Side-chain replacements in a minibinder against a Burkholderia secretion protein

The target was a secretion protein from Burkholderia, possibly a single domain of it.

Target sequence: MEFAHAGTRLFVEVADGRLTLSLASAVDAARRRDALMRVIARCDPLRMQGLVLRAFAAGSQLVVSCAFPRDTSVDDWLAGHRTMRRLLDAHAGDAA

Starting binder sequence: MSSVEEIIREVRENKDSMSPEELLKILKEVEENSNKKDILEIAEVFPDKFGPRSPEVRRKANYLLGKYILS

Structure prediction before any mutation:
């Protein structure tokens, strides 16, 4: 399920009792590789409060995705979403 | 939160006897009568338990998840 919000797209999936959130933002071709590498460097679980994040390019989009463990609390889902959005906005977003 | 736990328990106990229409009605009532965290907690149960039988229920539950994560 896809949602558009403030220039970012949210994808939601539930399978096998686990929630997966993916955030995508468009990045100019000239900046895409460097933005992806910056985001990948920030995906260290120690830096991300134990979240296991994956980052990749899909067409013109830079994507950050997290499959949350089973029995993750709603509060942790919401905190994880904010962390993922902050990461994407800070490193994949426009020069702004 | 016992209300959330009661809804989840009832749905799990009756999963094979409930129609897609009944399940959609529950999701509508949950959205209308519950706070954001309760909506998210209840909606997460539905795609796994009912989605293979009822794509409409999966879509509605995932819609609620996205809506209230963004809100």

Binding was never measured; all structures and outcomes described here are computed predictions.

(1) The first candidate carried P47->L in helix 3 of the binder, where the proline lay against V14 on a target strand. Introducing this replacement improved predicted binding, and the candidate became the running best. Leucine kept the V14 contact while the surrounding interface adjusted. Binder N62 gained a hydrogen bond to the backbone of target V12, binder I69 reached target L10, and binder D48 shifted its packing toward V14 and away from the like-charged target D16. Leucine probably supplied more nonpolar surface and suited the helix better than proline.

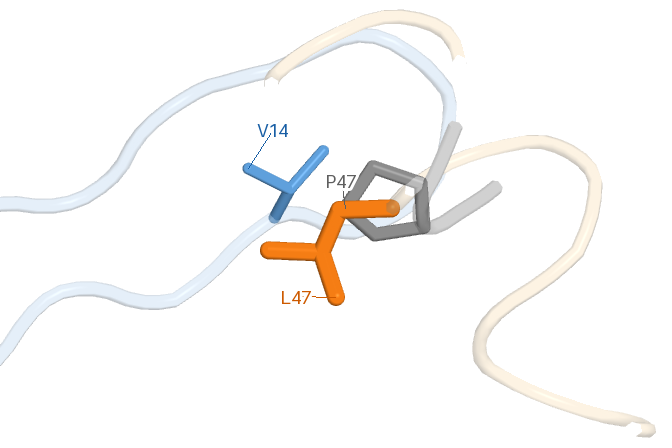
P47->L beside target V14, with the old side chain in gray, the new one in orange and target residues in blue. The close-ups each come from a single predicted structure, whose polar contacts are dashed; the discussion ignores those that don't recur across predictions.

(2) D48->N removed the charge from a binder aspartate that touched target V14 and hydrogen-bonded to the backbone of the target loop at D16 and G17. The predicted effect on binding was unfavorable. Asparagine retained the V14 contact and the G17 bond but lost the bond to D16. A carboxylate can accept hydrogen bonds through both oxygens, which may have let aspartate engage more of the loop.

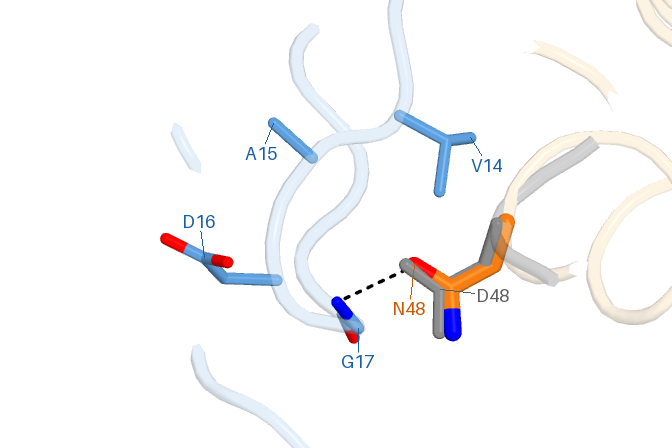
D48->N with target V14, A15, D16 and G17.

(3) D48->S shortened the same loop-binding aspartate of the running best. With serine installed, the candidate was predicted to be an inferior binder. Serine only grazed target V14 and G17, and the backbone hydrogen bonds disappeared, presumably because its hydroxyl fell short of the loop.

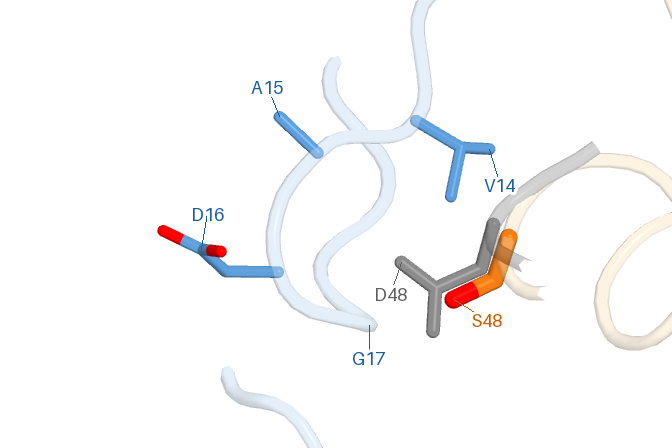
D48->S with target V14, A15, D16 and G17.

(4) L65->V altered a leucine in binder helix 4 that rested on target V12. This replacement severely impaired predicted binding. Valine still touched V12, and binder N62 also came to pack there, so the contacts alone did not explain the loss. Being shorter and branched at the beta carbon, valine may have filled the space less well or weakened the helix.

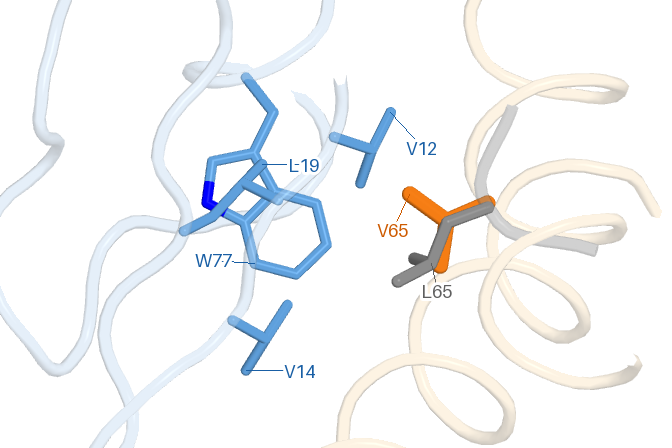
L65->V with target V12, V14, L19 and W77.

(5) K36->F put an aromatic ring in place of a lysine in binder helix 3 that leaned on L78 of a target helix. The modelled effect was unfavorable. Phenylalanine met L78 as well but found no new partner, leaving the cause unclear. The flexible carbon chain of lysine may already have covered L78 adequately.

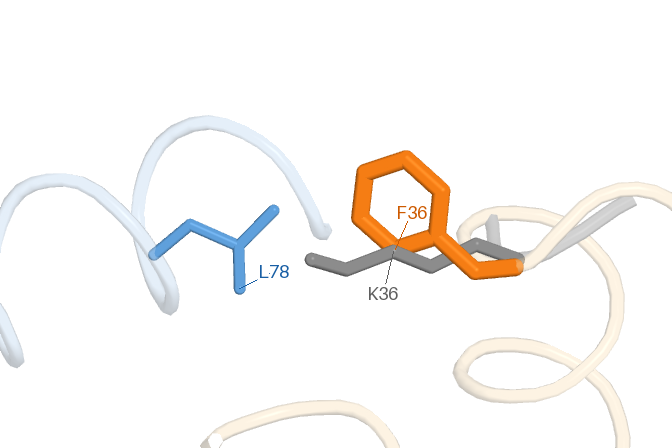
K36->F beside target L78.

(6) D48->E lengthened the binder aspartate that bonded to the backbone of target D16 and G17, while preserving its charge. The resulting candidate was expected to be an inferior binder. Like asparagine, glutamate held on to V14 and G17 but lost the D16 bond. Charge alone therefore seemed insufficient, and the extra methylene probably misplaced the carboxylate.

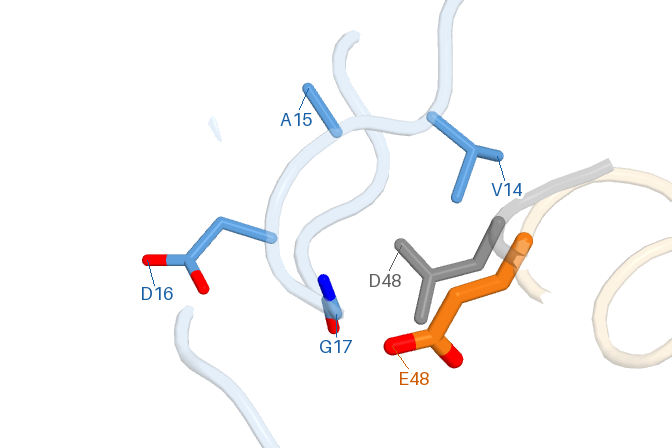
D48->E with target V14, A15, D16 and G17.

(7) L47->D placed a charge where the binder's leucine covered target V14. This replacement sharply impaired predicted binding. No reliable bound arrangement emerged, so new contacts could not be assigned. A carboxylate pressed against valine would give up water without gaining a polar partner, a plausible reason why it fared so differently from leucine or proline.

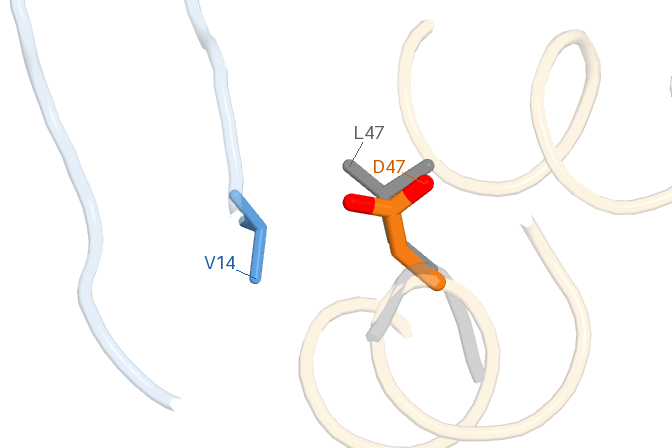
L47->D beside target V14, with the variant superimposed on the pose of the earlier design.

(8) E44->F changed a glutamate in binder helix 3 that lay against target V14 and W77. The predicted effect was favorable, and this candidate, which also retained L47, became the running best. Phenylalanine kept those contacts and extended to target G17, R18 and L19. Its ring apparently filled a largely nonpolar space between the target's strands and the helix bearing W77, a setting poorly suited to a charged side chain.

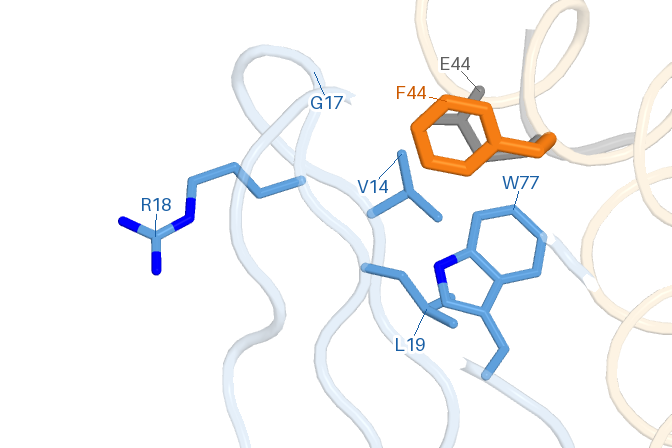
E44->F with target V14, G17, R18, L19 and W77.

(9) N62->Y enlarged an asparagine in binder helix 4 that touched target M1 and hydrogen-bonded to the backbone of V12. With tyrosine installed, the candidate was predicted to bind about as well as the running best, and it was not carried forward. Tyrosine packed against target M1, V12 and E13 and bonded to the backbone of V14 instead, while binder D48 lost its V14 contact. The gains and losses may have cancelled.

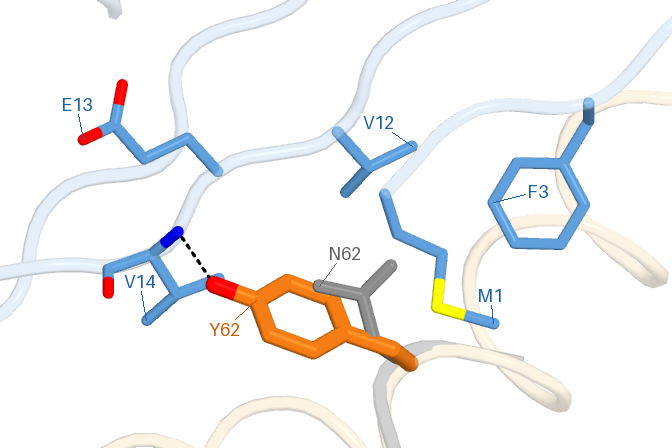
N62->Y with target M1, F3, V12, E13 and V14.

(10) E41->K reversed the charge of a residue in binder helix 3 that only brushed target V74. The replacement had essentially no effect on predicted binding and was not kept. Lysine settled against V74, and binder D48 recovered its bond to the target D16 backbone, which was absent from the running best. These additions apparently contributed little in this design.

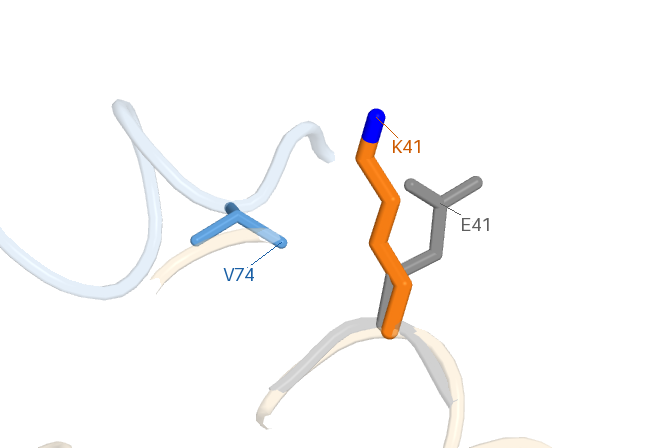
E41->K beside target V74.

(11) F44->L exchanged the binder ring that touched target V14, G17, R18, L19 and W77 for an aliphatic side chain. The computed effect was strongly unfavorable. Leucine reached only V14 and W77, as the original glutamate had, and a restored bond from binder D48 to target D16 did not compensate. Nonpolar character alone thus seemed inadequate, with the reach and flat shape of the ring likely to matter.

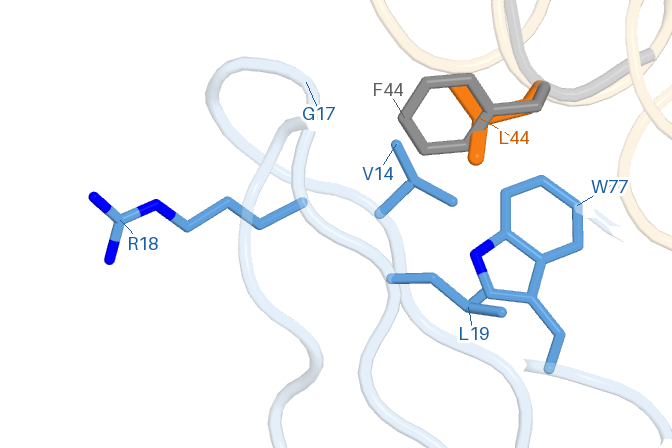
F44->L with target V14, G17, R18, L19 and W77.

(12) R59->A truncated an arginine in binder helix 4 that made only glancing contact with target M1. The candidate was predicted to be an equivalent binder, and the running best stood. Alanine had no persistent contact with the target, suggesting that the long, charged side chain had contributed little.

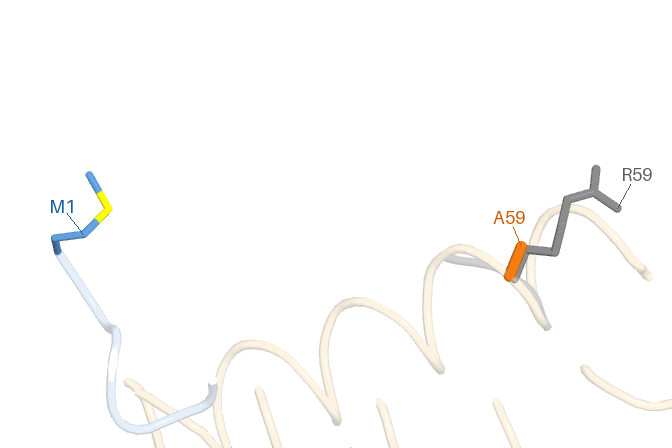
R59->A near target M1.

(13) D48->N was revisited in the binder containing F44, where the aspartate touched target V14 and bonded to the backbone of G17 but not D16. This time the replacement left predicted binding about the same, and it was not adopted. Asparagine reproduced the contacts of aspartate, although binder F44 lost touch with target R18. The contrast with candidate 2 suggested that aspartate's advantage had depended on the D16 bond, which was no longer there to lose.

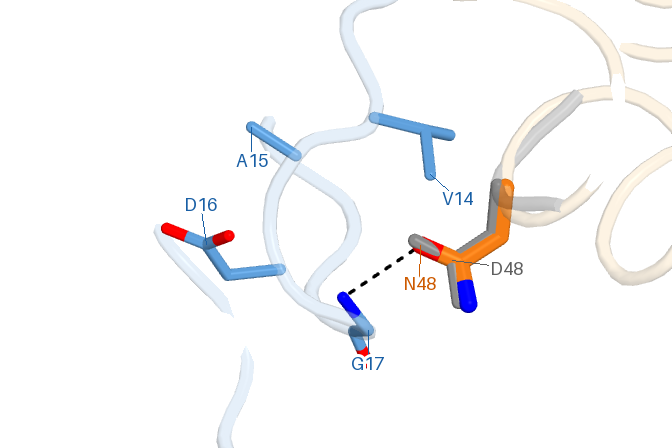
D48->N with target V14, A15, D16 and G17.

(14) D38->S changed an aspartate in binder helix 3 that had no stable contact with the target. The modelled effect was negligible, and the running best was retained. Serine likewise stayed clear of the target, while binder E41 moved against target V74. The position probably lay too far from the interface to matter much.

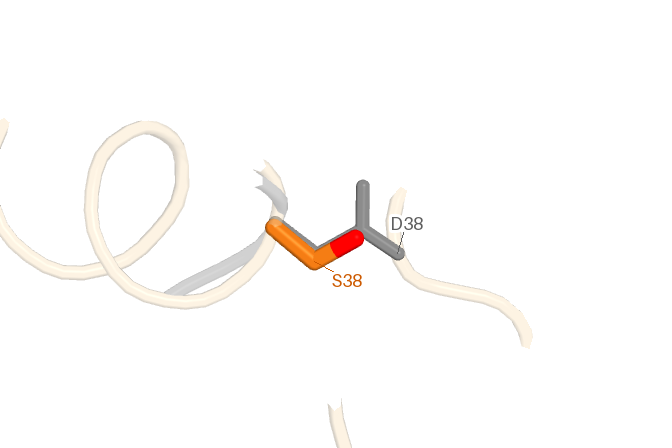
D38->S, with no target residue near enough to be drawn.

(15) Y63->I removed an aromatic ring in binder helix 4 that rested on target M1. With isoleucine installed, the candidate was expected to be an equivalent binder, so the running best was unchanged. Isoleucine made no lasting contact with the target, implying that the tyrosine's packing at the end of the target chain was dispensable.

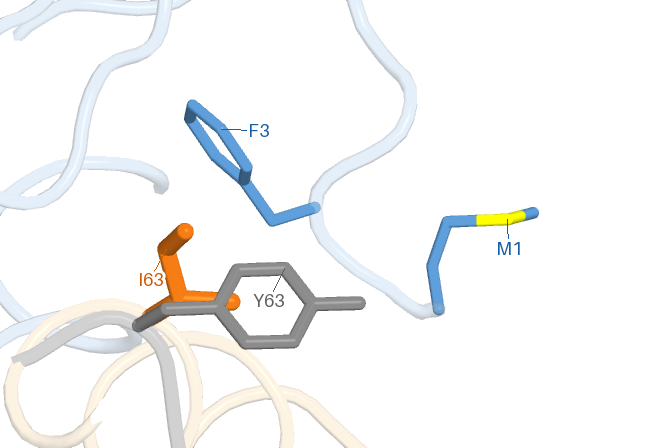
Y63->I with target M1 and F3.

(16) F44->I put a beta-branched side chain in place of the binder ring that spanned target V14, G17, R18, L19 and W77. This replacement greatly impaired predicted binding. Isoleucine touched only V14 and W77, and the wider interface shifted. Binder L40 and I69 moved against W77, while binder K36 left target L78, and binder N62 and L65 lost their interactions with target V12. As with leucine, the smaller side chain probably left the space underfilled.

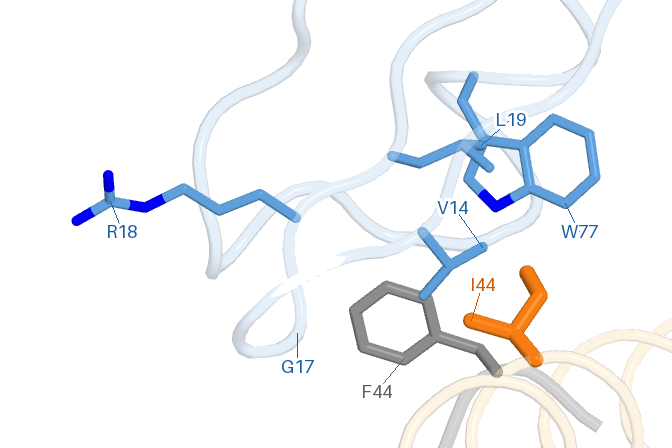
F44->I with target V14, G17, R18, L19 and W77.

The best design overall was candidate 8, which combined P47->L and E44->F. It was predicted to bind far better than the starting design, with a confidently modelled interface.

Final binder sequence: MSSVEEIIREVRENKDSMSPEELLKILKEVEENSNKKDILEIAFVFLDKFGPRSPEVRRKANYLLGKYILS

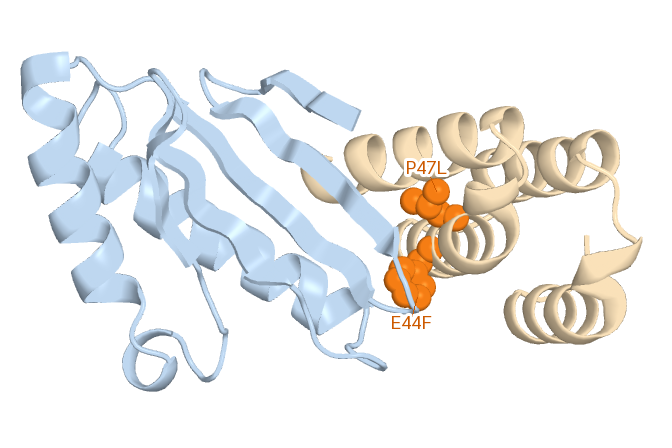
The whole final complex, with the target in pale blue, the binder in pale orange and side chains that differ from the start as orange spheres.

For this target, the predictions favored close nonpolar packing from binder helices 3 and 4. Binder position 44 was best served by phenylalanine, reaching from target W77 across V14 to G17, R18 and L19. Leucine was preferred at position 47, against target V14, and at position 65, against target V12. Position 48 called for a polar side chain able to bond to the target loop backbone, with aspartate the safest choice and asparagine comparable in the binder containing F44. Lysine was preferred to phenylalanine at position 36, beside target L78.

Other contacts in the final model were never varied, so their importance remained untested. Binder K37 formed a salt bridge with target D75, binder L40 covered target V74 and L78, binder I69 met target L10, L21 and H81, and binder L70 met target F3, H5 and L10. Binder positions 38, 41, 59, 62 and 63 tolerated the replacements tried, without benefit. The predictions argued most strongly against smaller aliphatic residues at position 44, aspartate at position 47 and valine at position 65.